# Designing a nanobody against an HTH LytTR-type domain

The target is an HTH LytTR-type domain-containing protein from Eubacteriales.

Target sequence: MFYFYSEGKKLRLPIKQIIYAEILNHDLYITTNGWGTVHSRMTLAAFLEKMPDNFIRIHHSYVINTDFLMGVGYRECTVAGNVVLPVARGMQKTIEKYFV

Starting nanobody, numbered sequentially along the chain: EVQLVESGGGLVQAGESLRLSCAASGSISRILLMGWYRQPPGKQREGVAAIDRDGEIDYAESVKGRFAISKANAKNTVYLQMNSLRPEDTAVYYCKVIANFRLYWGQGTQVTVSS

Backbone model:
């Protein structure tokens, strides 16, 4: 379980349900498989430090759970729900390793 | 829905330049990435250049130093300046956009480079 604060409440999510996270204007948005999208005021780096090794930062604004990675293209990837996210130049080779 | 309109292709001689453009329109909340792919005759579609929301740019090795990608955010438009064109650059060029967490493709524009 991942524990976090949202709007003054302490909440929790099953880590295995997390698909990806986005940082936008100092708020972290976490999209899940079946628990909706939640937000918390934390950095993407702080979030990633609490995640197991199957989570990778693919872009300065995005972390994905590689268990939900469906496809990889040029500077983009697709995660569960047909969600397409950008991949930073330096992460292209790293993310391609998941499709060997 | 998002629509992409490409323009700027054509027939040129080796060593000449072309500028491609692609305008995105429709129901757009956010554009996360804009870029270009190409499909050479008889080959698979390959990535050429991409520019993300924050202006970070990437190129395929075969086009580095010759091609330049840029964008006009106010117009939701991406450009590809193609200099020092070679016959092997001959392909259908496709605009690619990640908008609203979905991938959209343009119709393609033919670029033909004769020797």
């Amino acid at each position: 379980m991942f524990y976090f604060y949202s709007e003054g409440k302490k909440l929790r999510l099953p880590i295995k349900q997390i698909i990806y996270a986005e940082i936008l204007n100092h708020d972290l948005y976490i999209t899940t498989n079946g628990w909706g999208t939640v937000h918390s005021r934390m950095t993407l780096a702080a979030f990633l430090e609490k995640m197991p090794d199957n989570f990778i930062r693919i872009h300065h604004s995005y972390v994905i759970n590689t268990d939900f990675l469906m496809g990889v293209g040029y500077r983009e990837c697709t995660v569960a729900g047909n969600v397409v996210l950008p991949v930073a130049r330096g992460m292209q080779k790293t993310i391609e390793k998941y499709f060997v | 829905e998002v629509q992409l309109v490409e323009s700027g292709g054509g027939l040129v001689q080796a060593g000449e330049s072309l500028r491609l453009s692609c305008a995105a329109s429709g129901s757009i909340s956010r554009i996360l990435l804009m870029g270009w792919y190409r499909q050479p005759p008889g080959k698979q579609r390959e990535g050429v250049a991409a520019i993300d929301r924050d202006g970070e740019i990437d190129y395929a090795e075969s086009v580095k130093g010759r091609f330049a990608i840029s964008k006009a955010n106010a117009k939701n438009t991406v450009y590809l300046q193609m200099n020092s064109l070679r016959p092997e650059d001959t392909a259908v060029y496709y605009c690619k956009v990640i908008a609203n967490f979905r991938l959209y493709w343009g119709q393609g524009t033919q670029v033909t480079v004769s020797s």

Every structure and change in binding described here is a computed prediction, not a measurement.

## CDR3 and the target's strands

What happens when the nanobody's CDR3 takes the replacements I98Y+F101V? Predicted binding is much weaker, and the mutant has no reliable pose. In the starting design, I98 rests against target E76 and V84, while F101 covers target V83 and L85 and forms a backbone hydrogen bond with V84. Tyrosine may crowd the first site, or valine may underfill the second.

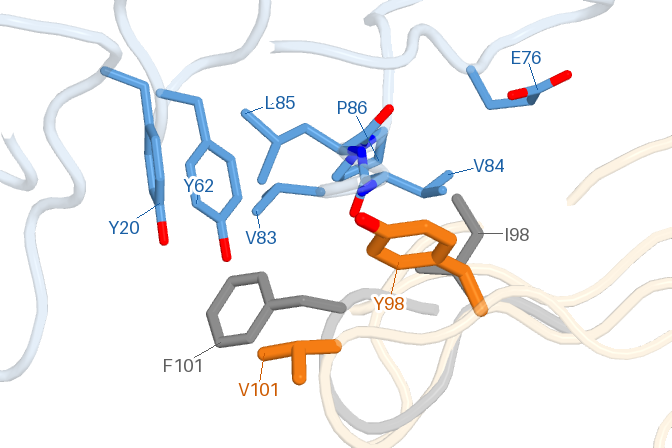
F101V+I98Y overlaid on the earlier pose near target E76, V83, V84 and L85, with old side chains in gray, new ones in orange and target residues in blue. Here and below, any dashes link polar atoms that lie close in one sampled model; the text counts only contacts that most of the models share.

How does L32M+L103G, in CDR1 and CDR3, compare with the start? Predicted affinity increases, making this the best design so far. Flexible M32 keeps leucine's contact with target P86 and also reaches Y62, while position 103 only grazes the target either way. Binder F101 gains contact with target E22, though binder D52 and K96 each lose a hydrogen bond. The wider reach of methionine plausibly helps, but it is not tested alone.

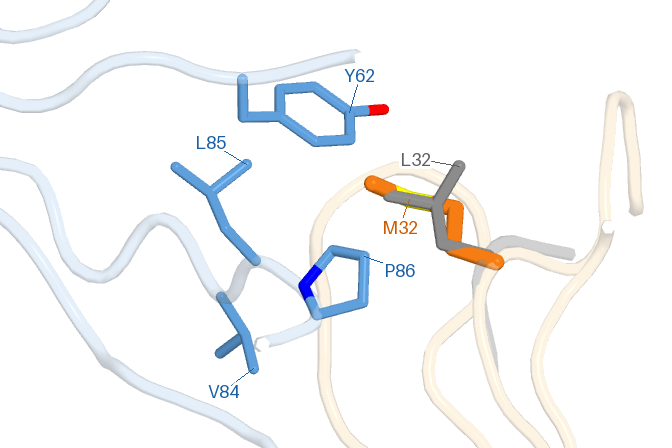
L32M beside target Y62 and P86.

What does A50I+R102L, in CDR2 and CDR3, do to that design? The modelled interaction gets weaker. Binder A50 sits against target Y74 and R75, whereas I50 touches only R75, and position 102 stays peripheral. The pose shifts, making some new contacts but costing binder D52 its salt bridge to target R75 and L33 its packing there. Isoleucine may be too bulky for this spot.

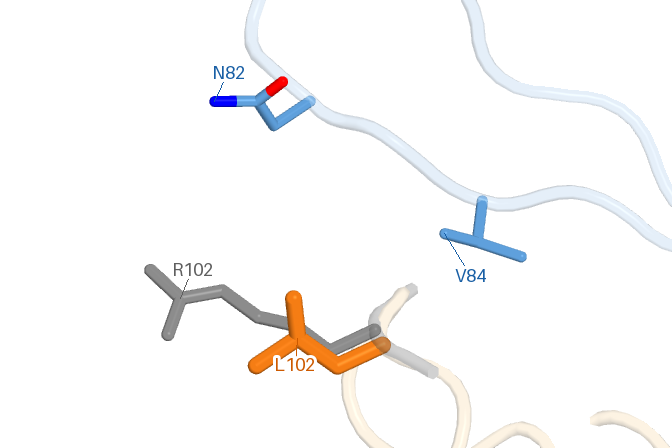
R102L near target N82 and V84.

Can the nanobody accommodate D54E+D58K+I98H+G103A? This mutant underperforms badly in silico and finds no dependable pose. Binder D58, in CDR2, hydrogen-bonds to target Y74 and lies against R75 and R89, so a lysine could be repelled by the two arginines. Histidine also removes an aliphatic contact at 98, and the effects cannot be separated.

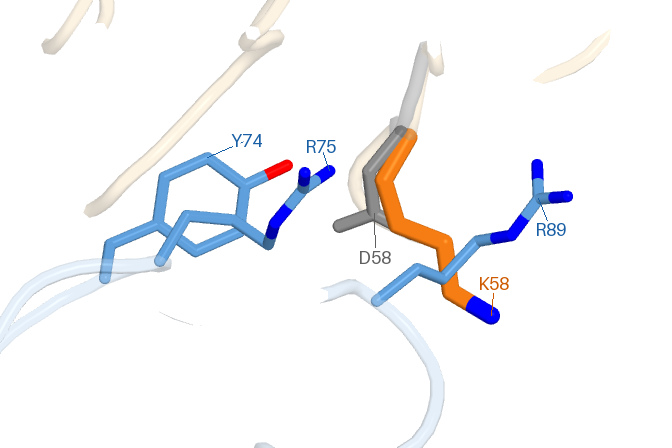
D58K overlaid on the earlier pose beside target Y74, R75 and R89.

What about two polar replacements in CDR3, I98S+G103D? Predicted affinity decreases sharply, again without a credible pose. Serine is probably too small to cover target V84 as isoleucine does, and the new aspartate may bring negative charge close to target E76.

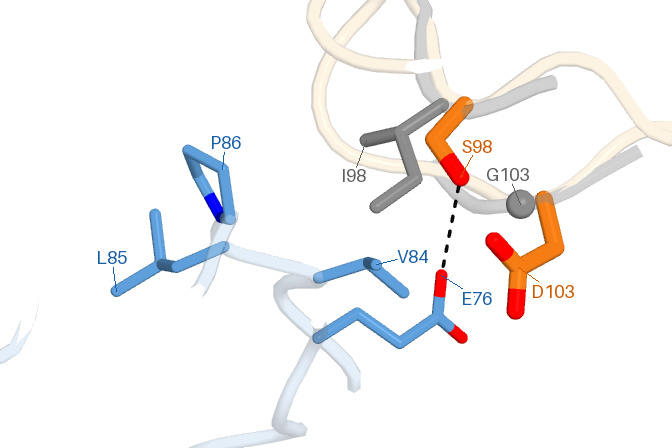
I98S+G103D near target E76 and V84.

How does D54T+E56S+I98D+F101H fare? It is expected to be a much weaker binder, and its placement is uncertain. It removes the salt bridge from binder E56 to target R75 and makes both hydrophobic CDR3 contacts more polar. Every mutant altering I98 has lost its pose, which suggests that isoleucine matters, although each carries other replacements too.

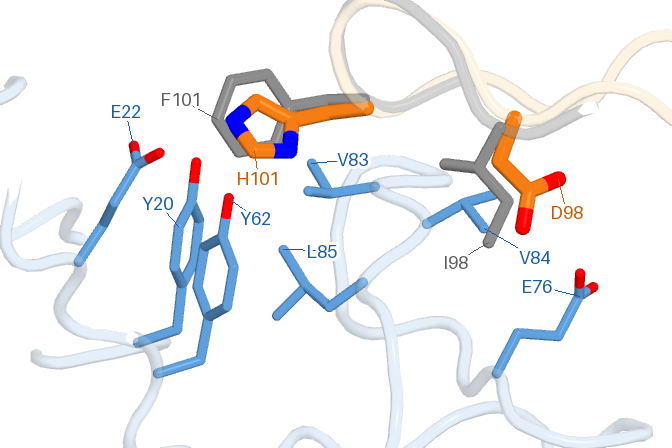
F101H+I98D near target E76, V83, V84 and L85.

Does E56N+F101L behave differently? Predicted binding is weaker, though by less. Neutral N56 gives up the salt bridge and only brushes target R75 and R89. Binder L101 keeps the backbone hydrogen bond to target V84 but loses the ring's packing against E22, Y62, V83 and L85. Hydrophobic character alone seems insufficient to fill this site.

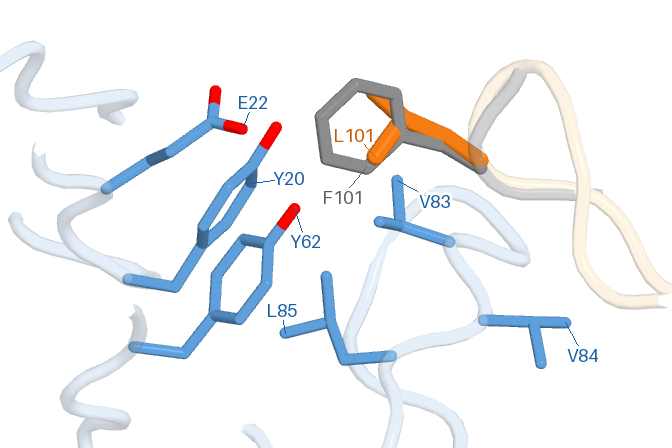
F101L beside target Y62, V83, V84 and L85.

## CDR2 and the target's histidines

What comes of I28T+R53F+D54E+G103L? The mutant outperforms the best design so far in silico and takes its place. Binder F53 trades arginine's hydrogen bond to target S61 for packing against H59. The longer E54 lies against target H59 and H60 and hydrogen-bonds to H60, which D54 had come to touch only lightly.

T28 makes no lasting contact, and the restored L103 stays at the edge. Elsewhere, binder R30 gains a hydrogen bond to target Y62, and D52 and K96 recover theirs. Better coverage of the histidines is a likely explanation, though the four replacements arrive together.

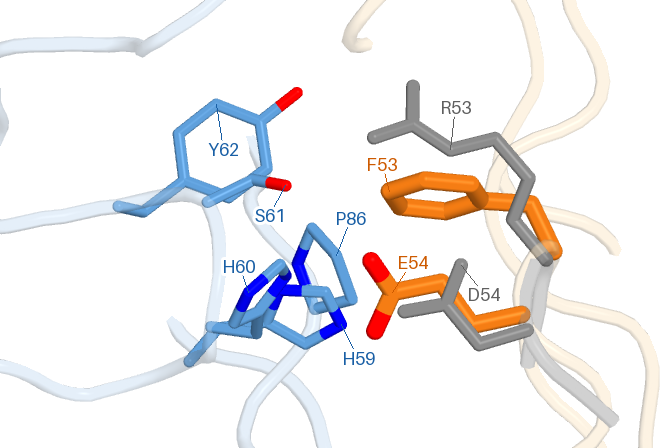
D54E+R53F beside target H59, H60 and S61.

What follows from adding D52K+F101L? The modelled interaction gets far weaker, with no trustworthy pose. Binder D52 links target H59, by a hydrogen bond, and R75, by a salt bridge. Since L101 still allowed a pose in an earlier mutant, suspicion falls on placing a positive lysine next to that arginine.

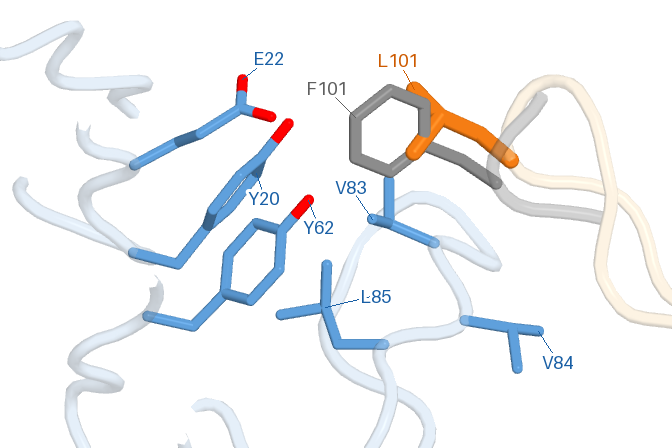
F101L overlaid on the earlier pose near target Y62, V83 and L85.

How does L33Y+F53L+F101Y+L103M compare? Predicted affinity decreases greatly. Several contacts are added: binder Y33 reaches target P86, Y101 hydrogen-bonds to target E22, and M103 meets target E76. However, L53 loses hold of target H59, position 101 leaves target Y62, and binder E56 loses its bonds to target R75 and R89. The additions apparently cannot offset a disturbed CDR2.

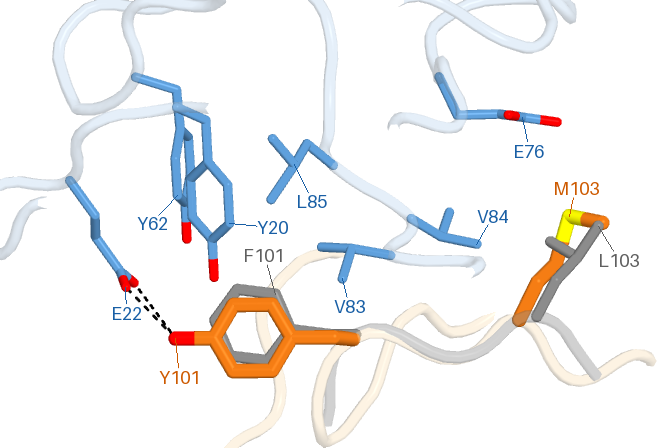
F101Y+L103M near target E22, E76, V83 and L85.

What is the effect of R30D+E54L+D58W+L103H? Predicted binding is far weaker, and no pose can be assigned with confidence. Binder R30, in CDR1, forms a salt bridge with target E22, which aspartate would be expected to repel. L54 has no side-chain group to hydrogen-bond to target H60, and W58 may crowd target Y74. Any of these could contribute.

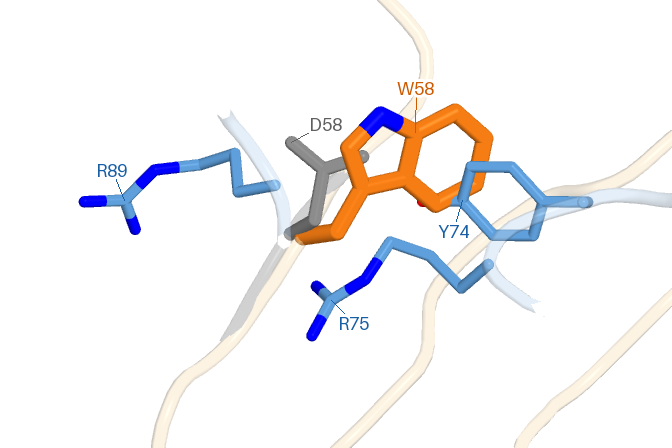
D58W overlaid on the earlier pose beside target Y74, R75 and R89.

## Around the target's Y74, R75 and R89

Do the chemically modest replacements E56Q+D58E make a difference? The mutant is expected to be a much weaker binder. Q56 still lies against target R89, but loses the hydrogen bond to its backbone and the salt bridge to R75. E58 keeps its charge and its backbone bond to target Y74, yet loses its side-chain bond and packing there. Charge seems to matter at 56, and length at 58.

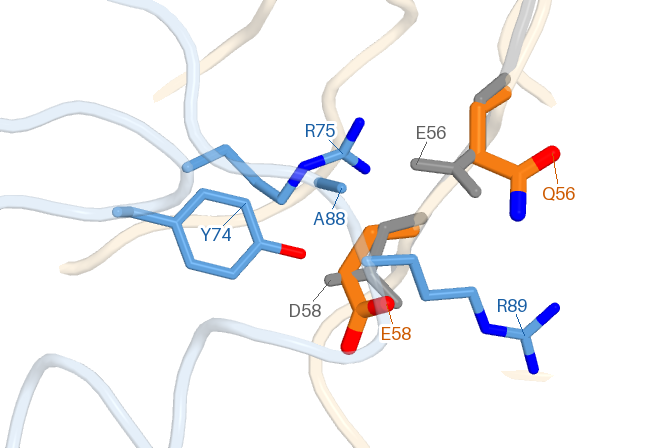
D58E+E56Q beside target Y74, R75 and R89.

What happens with D52F+F53R? It underperforms by a wide margin in silico. Binder F52 touches target H59, R75, P86 and V87, but gives up aspartate's hydrogen bond and salt bridge, while R53 finds no steady partner. All of binder R30, M32 and L33 lose a contact too, suggesting that the new ring displaces CDR1.

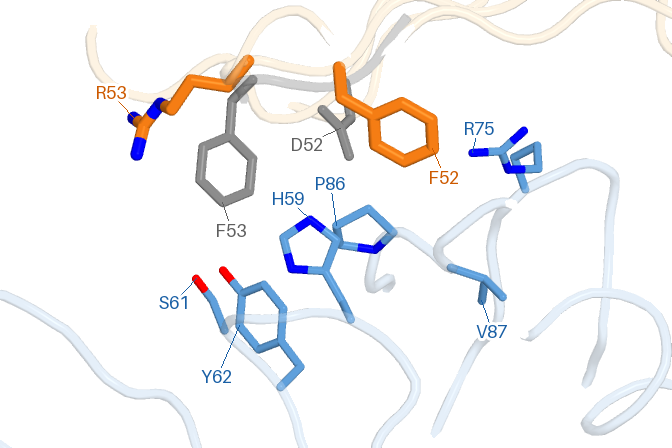
D52F+F53R near target H59, R75, P86 and V87.

And L33G+A50T? The modelled interaction gets weaker. Binder T50 keeps alanine's packing and adds a hydrogen bond to target R75, but G33 has no side chain to rest on that arginine. Binder M32 also loses target Y62 and P86, and binder D52 loses its salt bridge. Leucine at 33 may help hold these neighbours in position.

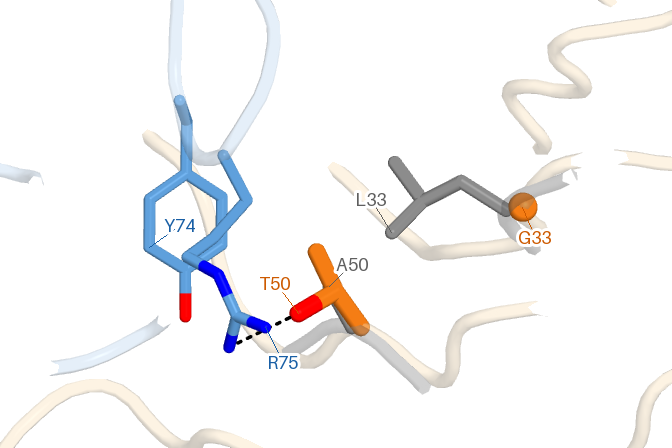
A50T+L33G beside target Y74 and R75.

Where does R30N+K96E leave the design? Predicted affinity decreases steeply. Binder N30 keeps neither the salt bridge to target E22 nor the hydrogen bond to Y62. In CDR3, glutamate cannot donate lysine's hydrogen bond to the backbone of target Y74, and it sits near acidic target E76. Both positions appear to suit a long, positive side chain.

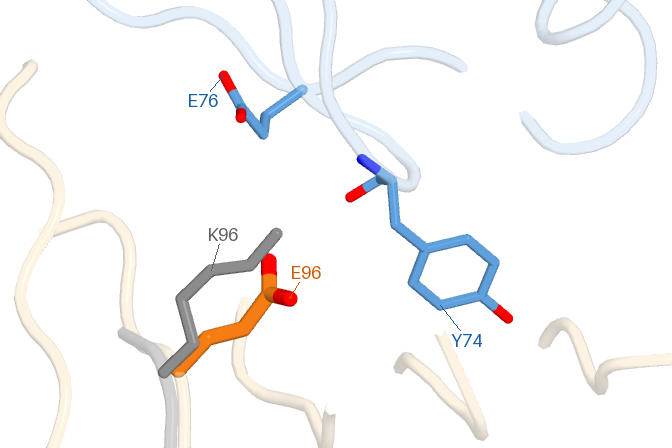
K96E near target Y74 and E76.

How does R30L+D58G turn out? Predicted binding is much weaker. Like asparagine, leucine at 30 makes no stable contact. Binder G58 retains only the backbone hydrogen bond to target Y74, giving up the side-chain bond and the packing against Y74, R75 and R89. This pair cannot show which loss matters more.

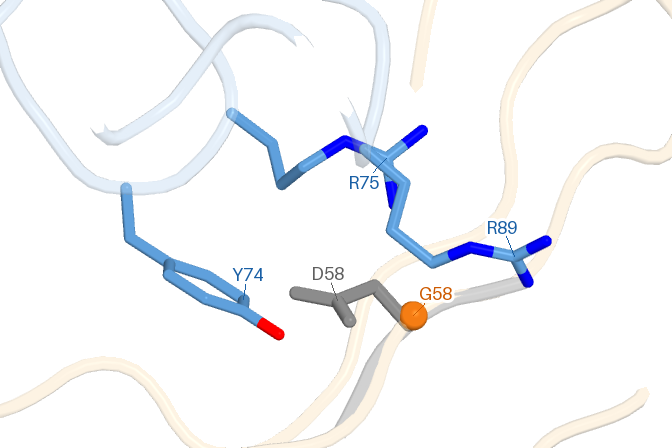
D58G beside target Y74, R75 and R89.

What if two CDR2 side chains shorten, as in E56D+D58S? The modelled interaction gets stronger, and this mutant becomes the best design so far. Binder D56 forms salt bridges with both target R75 and R89, where glutamate bridged only R75, and adds a backbone hydrogen bond to R75. S58 packs less widely than aspartate but hydrogen-bonds to both target Y74 and R75. One well-placed acid with a small polar neighbour seems to suit the arginines better than the earlier two acids.

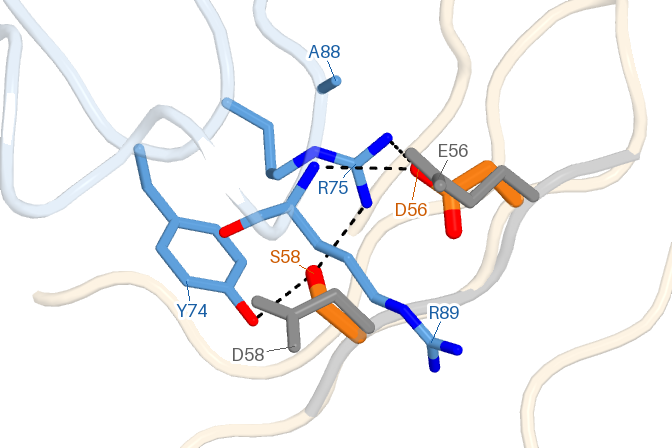
D58S+E56D beside target Y74, R75 and R89.

What does T28I+M32L+F53R+S58D, which restores four starting residues, do? Predicted affinity decreases considerably. Binder L32 touches target P86 instead of Y62, and R53 leaves target H59 and Y62, merely grazing L24. D58 packs more widely but loses serine's hydrogen bond to target R75 and the backbone bond to Y74, while position 28 remains out of contact. This supports the earlier replacements as a group, without singling one out.

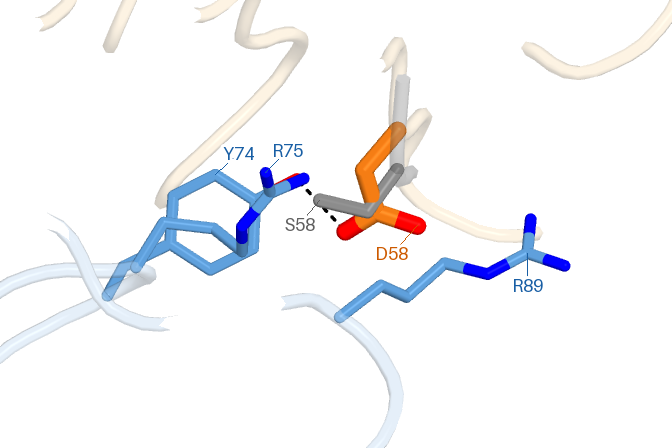
S58D beside target Y74, R75 and R89.

Can CDR2 take D52F+I57P? The mutant is expected to be a far weaker binder and has no convincing pose. Phenylalanine again removes the polar links from position 52 to target H59 and R75. Binder I57 makes a backbone hydrogen bond to target R89, which proline could disrupt because it lacks an amide hydrogen and constrains the chain.

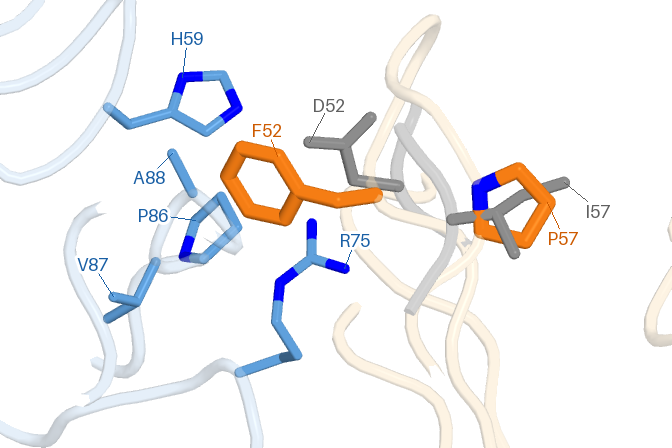
D52F+I57P overlaid on the earlier pose near target H59, R75 and P86.

## The interface as a whole

The best design overall is the E56D+D58S mutant, which also carries I28T+L32M+R53F+D54E. Its predicted binding is far stronger than that of the starting nanobody, and its modelled interface is confident.

Its sequence: EVQLVESGGGLVQAGESLRLSCAASGSTSRIMLMGWYRQPPGKQREGVAAIDFEGDISYAESVKGRFAISKANAKNTVYLQMNSLRPEDTAVYYCKVIANFRLYWGQGTQVTVSS

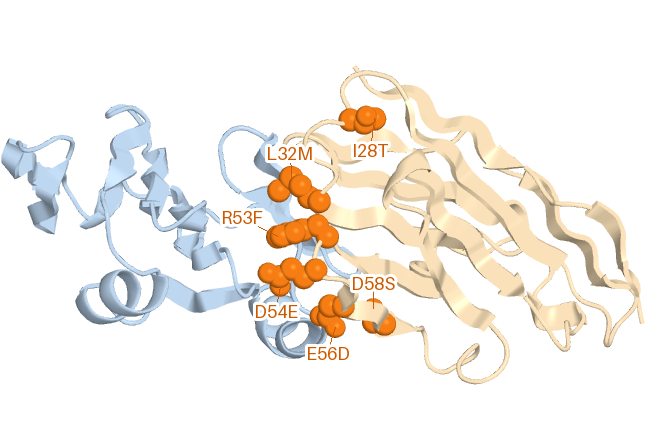
The whole final complex, with the target in pale blue, the binder in pale orange and side chains that differ from the start as orange spheres.

So what does this target want from a binder? Around target Y74, R75 and R89, the predictions favor short acids at binder positions 52 and 56, serine at 58, alanine at 50 and leucine at 33. Framework Y37 and the backbone of binder residues 57 to 59 complete this patch. Over target H59, H60 and Y62, they favor aromatic F53, acidic E54 and flexible M32.

The target's acids are matched by positive side chains, with binder R30 facing E22 and K96 facing E76. Along the target strand from V83 to L85, the predictions favor keeping hydrophobic I98 and aromatic F101 in CDR3.

Because every mutant combines replacements, these preferences are inferences. They argue against reversing charges at the salt bridges, adding bulk at 50, 52 or 58, putting proline at 57, and making 98 or 101 smaller or more polar, even when a replacement brings new contacts of its own.